Nanobody design against a Marsarchaeota nucleotidyl transferase domain protein

The target was a polymerase nucleotidyl transferase domain-containing protein from Candidatus Marsarchaeota, possibly a single domain of it. The site was a mostly helical surface, with a few strand and loop residues, that mixed aliphatic and aromatic side chains with polar and charged ones.

Target sequence: MEPLRTLKTLKAWRSLVDTIKTELKEHFEEMYVYGSVLTGRLTGSSDIDVILVCTNCNVTQAKIMAYQIIEKKIGYENSLLFDITVIKYENKHKPPYLWLLKGAQRIF

Starting nanobody (VHH) sequence: EVQLVESGGGLVQPGRSLTLSCAASGFTGSPSYMGWYRQAPGKQRELVAAIFIKVTLYADSVKGRFTISRDNAKNSIYLQMNSLRPEDTALYYCAAQESFDSPEYWGQGTQVTVSS

Here is the predicted structure of the unmutated complex.
Amino acid sequence: MEPLRTLKTLKAWRSLVDTIKTELKEHFEEMYVYGSVLTGRLTGSSDIDVILVCTNCNVTQAKIMAYQIIEKKIGYENSLLFDITVIKYENKHKPPYLWLLKGAQRIF
Amino acid sequence: EVQLVESGGGLVQPGRSLTLSCAASGFTGSPSYMGWYRQAPGKQRELVAAIFIKVTLYADSVKGRFTISRDNAKNSIYLQMNSLRPEDTALYYCAAQESFDSPEYWGQGTQVTVSS
């Protein structure tokens, strides 16, 4: 993907998130976006940083499932823009997530 | 036509290192899943390491010794195998899928033999 096309896609990150969020909500309790997409300080190497919260899951398998959903909805190349972190609910109130989530935008 | 070509196998002494390569061609885009499997005589084929989008997976028996990497520009994956043991002796296969519900493609395999 060319750097200019990547940057245009990153500026439209809300549209990508809106496309994937409904199916993700079937499998995760909460979803947050944080990082450079919120500040607008984007480069061609920037990511759409996402935290997904589950209560009773295997974190690695849940991350695989999240990427499967994302790839299905927006394709492989756009899925590479997403940096997915899955955490269990009990960890959202501990560093570093306590701090990251204060600046994050809650999606659901 | 999709083709997966493995290379880099050989005979090595225990404790030594080997790098396997797998070049993929014939895919319309980049496959979302690429991985290494191995099969020793008389045993079932087992996953060694895989990359699915941004997720890396390793069999417990190789964690800390093997490293998988991917070059999307070349549609190639690599397996760096360090601290090789006789039990790593197997035919190593490359596998790929374009997406999670697509057909699996397999290479012909490259032999790794670890012995004194």

All structures and changes in binding described here came from computation, not experiment. Residues are numbered sequentially along each chain, without an antibody numbering scheme.

In the starting model, the binder's CDR2 residues F52, I53, V55 and L57 lay across a target patch that included I64, Y67, Q68 and Y76, while K54 formed a salt bridge with target D47. CDR1 residues S30 and S32 and framework residues R70 and N72 gathered around target Y76, and CDR3 reached target Q68 through F100. This design served as the first lead, and each mutant was built from the current lead and compared with it.

Mutant 1 carried F52N, replacing a CDR2 phenylalanine that rested against target I64, Y67 and Q68. It was predicted to bind worse and was dropped. No reliable pose emerged, but a small polar amide probably could not cover the largely nonpolar surface that the ring had occupied.

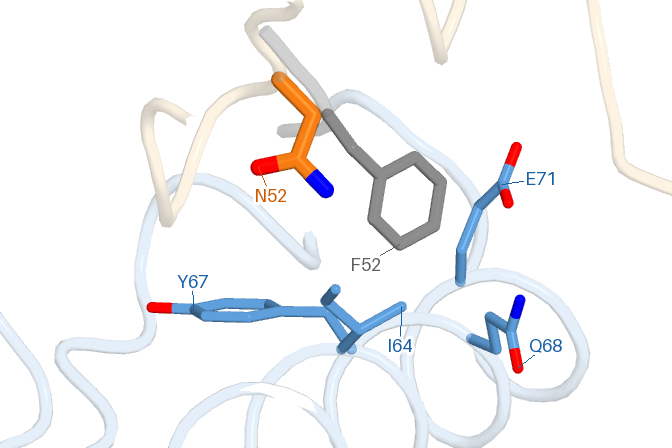
F52N laid onto the earlier design's pose, with the old side chain in gray, the new one in orange, and target I64, Y67, Q68 and E71 in blue. In every panel, a dashed line is a polar contact in that particular model; the text follows the consensus of the predictions, so the two can differ.

Mutant 2 combined G29F/T56I/F100Y, one mutation in each CDR. Neither G29 nor T56 had held a steady contact with the target, while F100 lay against target Q68. The predicted effect was positive, and this became the current lead. Y100 kept the Q68 contact, F29 and I56 stayed out of the interface, and binder S32 gained packing against target E71. The mutations may have adjusted the loop shapes, but none could be credited individually.

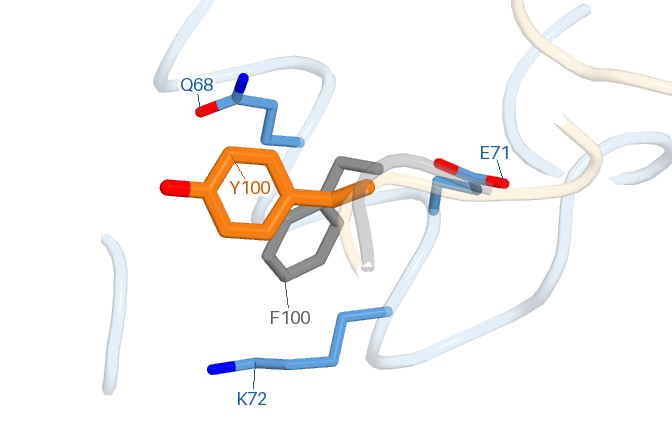
F100Y beside target Q68, E71 and K72.

Mutant 3 introduced I53T in CDR2, where the isoleucine sat among target Y67, E71, Y76 and S79. Predicted binding was far worse, and the mutant could not be placed with confidence. Threonine retained the branched shape but was smaller and more polar, which likely made it a poor filler for the space between the target's tyrosines.

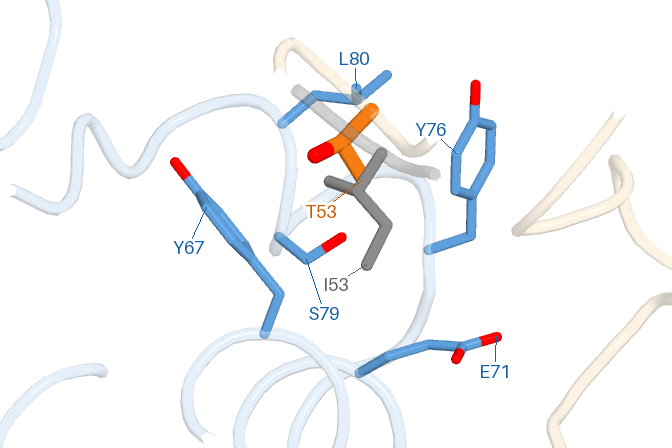
I53T laid onto the earlier design's pose, among target Y67, E71, Y76, S79 and L80.

Mutant 4, I53V, shortened the same isoleucine by one carbon while keeping it nonpolar. This too was predicted to bind far worse, with no dependable pose. Polarity alone therefore could not account for the sensitivity of this position. The space beside target Y67 and Y76 seemed to need the full reach of isoleucine.

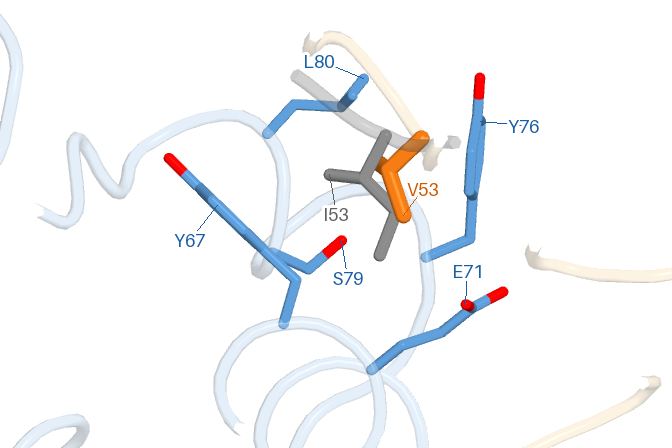
I53V with target Y67, E71, Y76, S79 and L80.

Mutant 5 carried F52H/E98R/S102G. F52 had covered target I64, Y67 and Q68; in CDR3, E98 only grazed target E71 and S102 had no stable contact. The predicted effect was strongly negative, and the pose was too uncertain to read. A more polar ring at position 52 was one plausible cause, although the charge reversal or the flexible glycine could equally have disturbed CDR3.

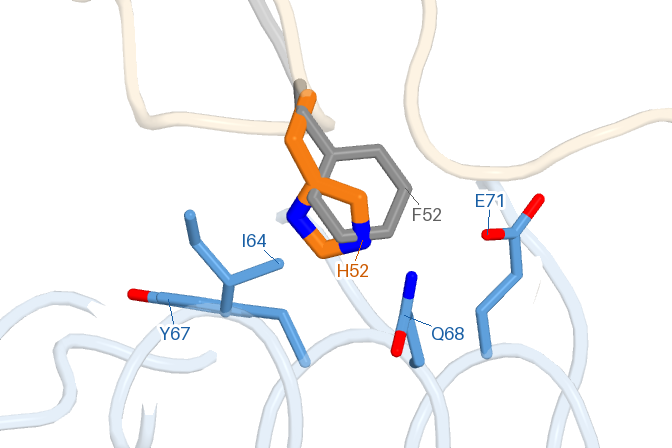
F52H against target I64, Y67, Q68 and E71.

Mutant 6 made the single mutation Y100L, at the CDR3 residue that leaned on target Q68. It was predicted to bind far better and became the current lead. Leucine still met Q68, and binder S32 lost its packing against target E71, so the contacts did not explain the gain. A compact aliphatic side chain may simply have been easier to seat in this version of the loop.

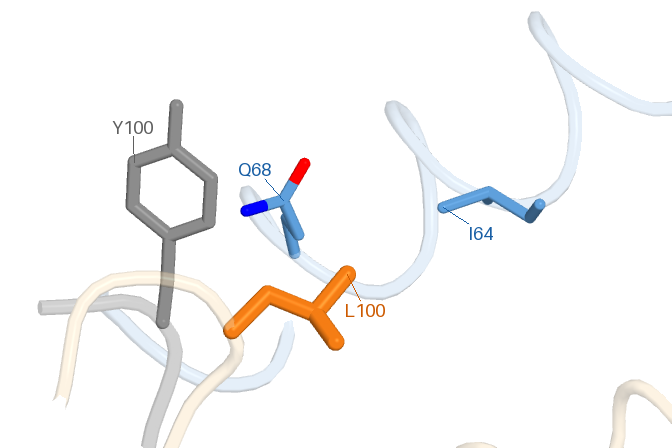
Y100L next to target I64 and Q68.

Mutant 7, L100F, exchanged the leucine on target Q68 for the original phenylalanine. The result was a large drop in predicted binding. F100 reached the same target residue, which suggested that side-chain shape mattered more than the mere presence of that contact. In this background, leucine outperformed a ring with or without a hydroxyl.

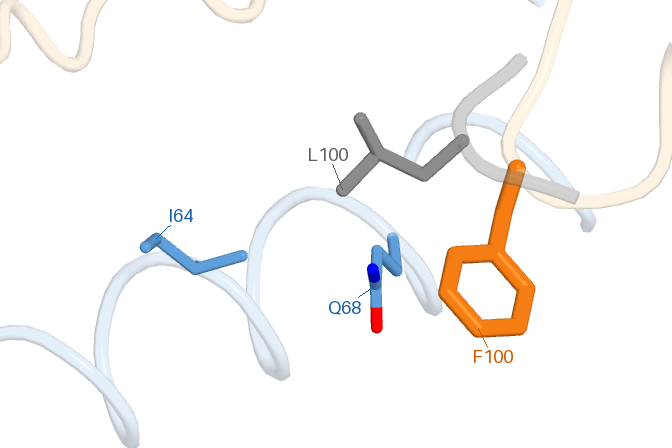
L100F next to target I64 and Q68.

Mutant 8 carried S102G alone, at a CDR3 serine with no lasting target contact. It was predicted to bind far worse and gave no trustworthy pose. Glycine allows many more backbone conformations, so it may have loosened the loop that presented L100. The same mutation could have contributed to the loss in mutant 5, which therefore could not be blamed on F52H alone.

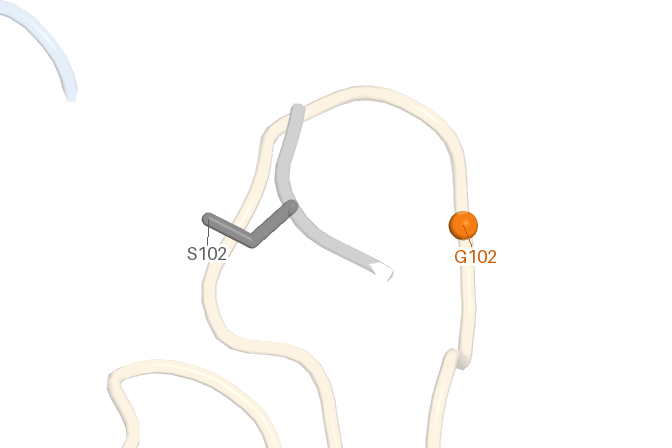
S102G laid onto the earlier design's pose, with no target residue near enough to draw.

Mutant 9 paired L57E/L100Y. L57 in CDR2 brushed target T60, and L100 rested on target Q68. The predicted effect was strongly negative. E57 made only glancing contact with target T60 and I64, Y100 stayed on Q68, and binder S32 lost its hydrogen bond to target E71. A carboxylate beside I64 may have been unfavorable, but reversing the earlier Y100L mutation could have been enough to explain the loss.

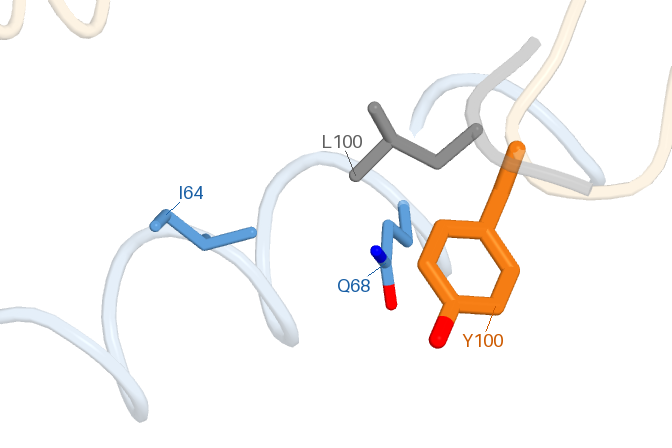
L100Y with target I64 and Q68.

Mutant 10 combined S32M/F52V/V55L. S32 had hydrogen-bonded to target E71 and touched Y76, F52 lay on target I64, Y67 and Q68, and V55 sat against target K63, I64 and Y67. Binding was predicted to be far worse, and no convincing pose was found. The loss of the serine hydroxyl, a gap left by the ring and crowding at position 55 were all possible causes that this mutant could not separate.

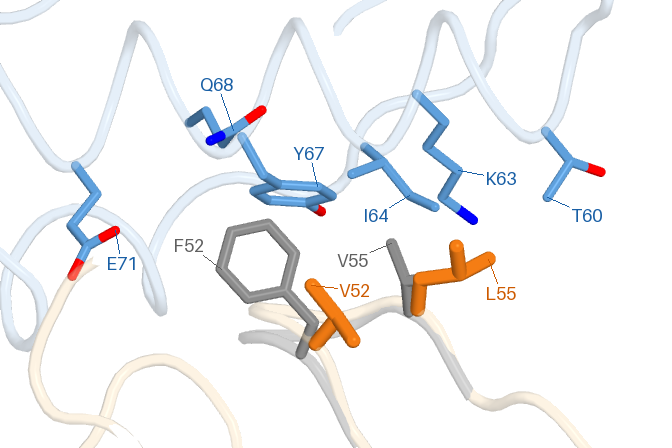
F52V and V55L laid onto the earlier design's pose, with target T60, K63, I64, Y67, Q68 and E71.

Mutant 11, I53N, put an amide where isoleucine had nestled against target Y67, E71, Y76 and S79. Predicted binding fell sharply, and the placement was unreliable. Asparagine, threonine and valine all offered less nonpolar surface than isoleucine, which was the simplest reading of their shared outcome.

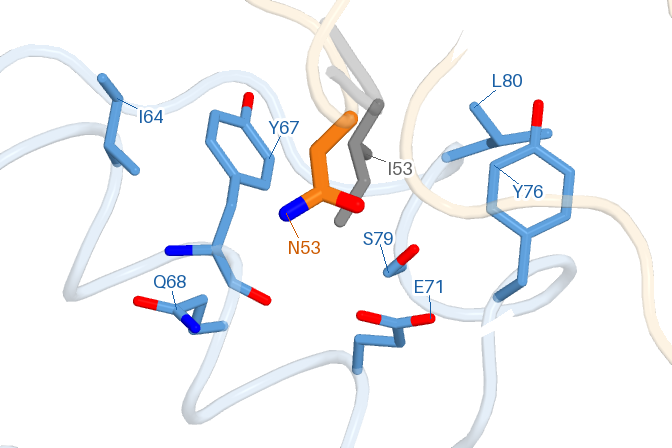
I53N laid onto the earlier design's pose, near target residues including Y67, E71, Y76 and S79.

Mutant 12 introduced E104A at a CDR3 glutamate that made no steady contact with the target. It was predicted to bind better and was carried forward as the current lead. A104 also stayed clear of the target, so no direct contact accounted for the improvement. Removing a negative charge may have eased longer-range repulsion from a site containing target D47, E71, E77 and D83, or it may have altered how CDR3 folded.

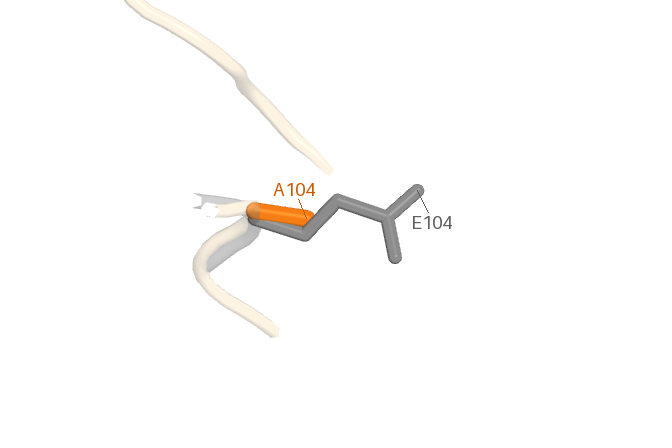
E104A, with no target residue close enough to be shown.

Mutant 13 applied L100Y by itself to this new lead, again replacing the leucine on target Q68. The predicted effect was large and negative, and the complex could not be modelled with confidence. This agreed with mutant 6: with the surrounding loop as it then stood, leucine appeared to fit better than tyrosine.

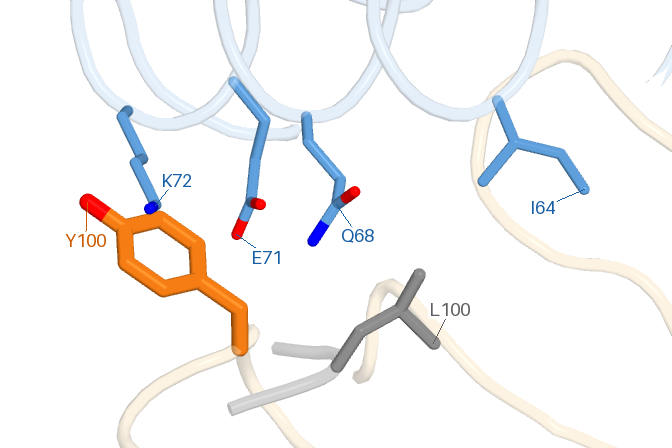
L100Y laid onto the earlier design's pose, with target I64, Q68, E71 and K72.

Mutant 14 joined I53T/L100F, changing both the isoleucine beside target Y67 and Y76 and the leucine on target Q68. It was predicted to bind far worse and had no reliable pose. Each mutation had already been unfavorable alone, and nothing suggested that extra bulk in CDR3 could make up for lost packing in CDR2.

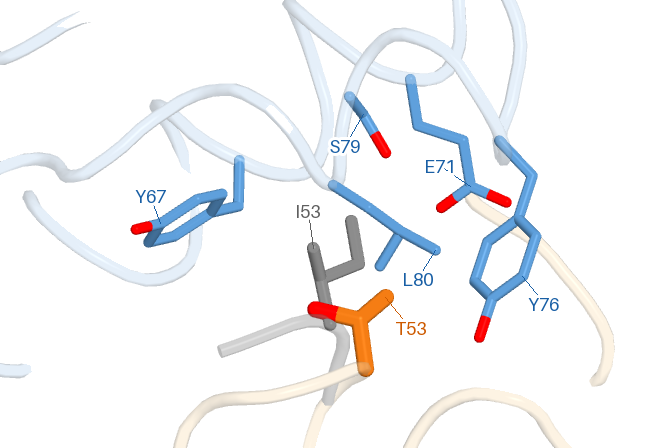
I53T among target Y67, E71, Y76, S79 and L80.

Mutant 15 carried F52M/L100Q. Both old residues had touched target Q68, and F52 also covered target I64 and Y67. Predicted binding was worse, and the nanobody adopted a different pose. There, M52 barely reached the target's P96, Y97 and L100. Binder Q100 lay against target V59 and Y97 and formed hydrogen bonds to target N91 and the backbone of V86 and K88. The move probably reflected a weakened fit at the original site, and the new hydrogen bonds did not amount to an improvement.

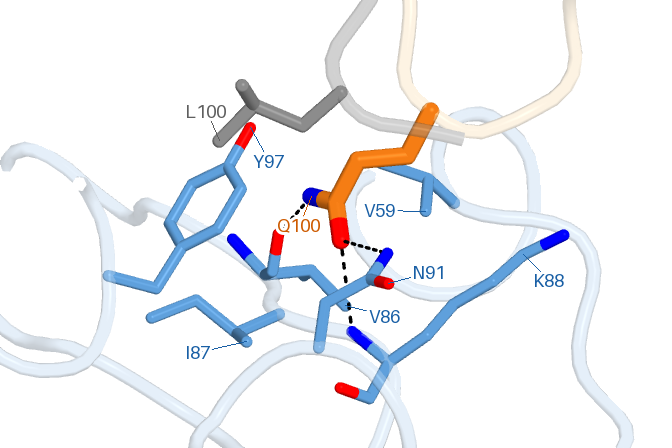
L100Q with the old binder laid onto the new pose, beside target V59, V86, I87, K88, N91 and Y97.

Mutant 16 combined Q97K/L100Y in CDR3, where Q97 had no persistent target contact and L100 sat on target Q68. The predicted effect was positive, and the mutant became the current lead. K97 made no steady contact either, but Y100 now reached target I64 as well as Q68. Binder D101 gained a hydrogen bond to target Q68, and binder I53 extended its packing to target L80.

This mutant differed from mutant 13 only by Q97K, so the lysine was what turned the tyrosine-bearing design from a predicted loss into a gain. It may have reshaped CDR3 so that the ring could settle, or improved the charge balance with the acidic site. K97 was not tested together with L100.

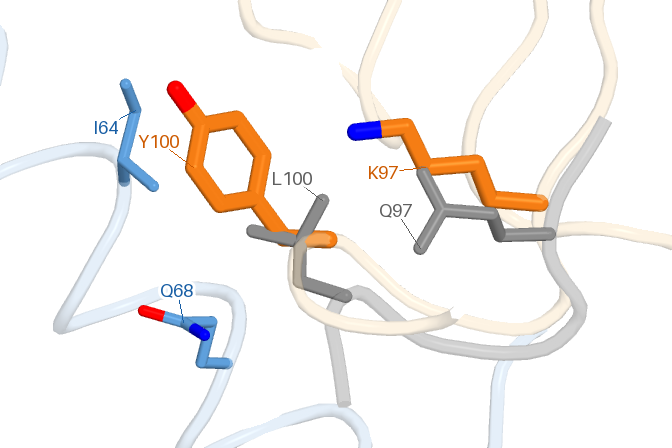
Q97K and L100Y with target I64 and Q68.

Mutant 17 made the CDR1 mutation S32I, at the serine that hydrogen-bonded to target E71 and lay against Y76. It was predicted to bind worse. I32 touched both residues but could not supply the hydrogen bond, and binder R70 lost its own bond to target Y76. Binder L57 gained packing against target I64, which apparently did not repay the loss of those polar interactions.

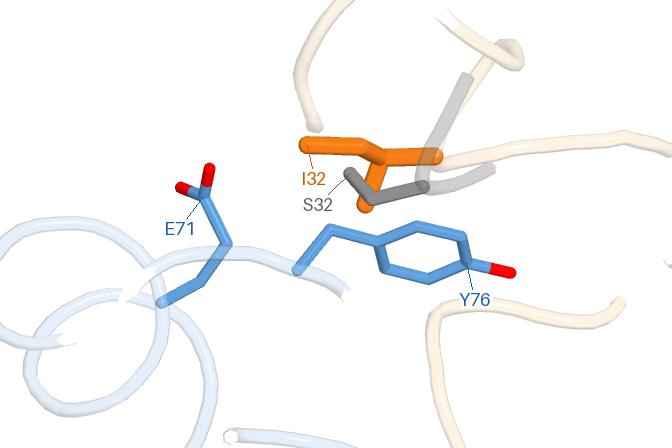
S32I beside target E71 and Y76.

The best design overall was mutant 16, which differed from the start by G29F/T56I/Q97K/F100Y/E104A. It was predicted to bind far better than the starting nanobody, and its interface was modelled with confidence.

Final sequence: EVQLVESGGGLVQPGRSLTLSCAASGFTFSPSYMGWYRQAPGKQRELVAAIFIKVILYADSVKGRFTISRDNAKNSIYLQMNSLRPEDTALYYCAAKESYDSPAYWGQGTQVTVSS

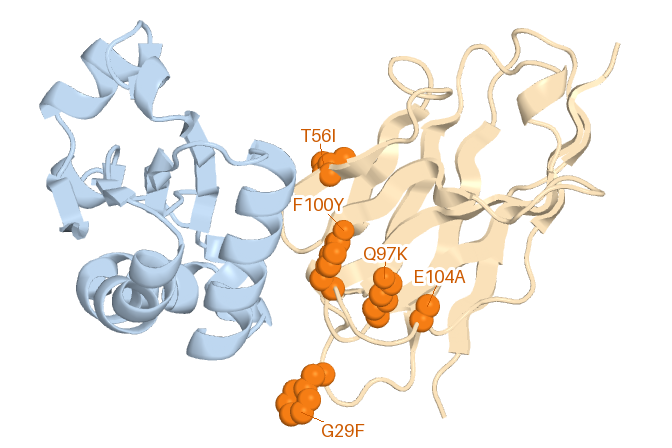
The whole final complex, with the target in pale blue, the binder in pale orange, and the side chains that differ from the start as orange spheres.

The predictions favored a binder that kept its CDR2 core: phenylalanine at 52 over target I64, Y67 and Q68, and isoleucine at 53 between target Y67 and Y76. K54, which paired with target D47 and bonded to the backbone of L80, was never varied, and V55 was changed only alongside other residues, so the case for keeping them rested on modelled contacts. Around target E71 and Y76, the preferred arrangement was a small hydrogen-bonding serine at 32, supported by binder S30, R70 and N72.

In CDR3, the predictions favored leucine at 100 when glutamine occupied 97, while tyrosine did well with lysine at 97, where D101 also bonded to target Q68. Alanine was preferred to glutamate at 104, which together with Q97K hinted at a preference for a less negative loop. The changes to avoid were smaller or more polar residues at 52 and 53, a bulky nonpolar residue at 32, glycine at 102, and exchanging L100 for an aromatic ring without the accompanying K97.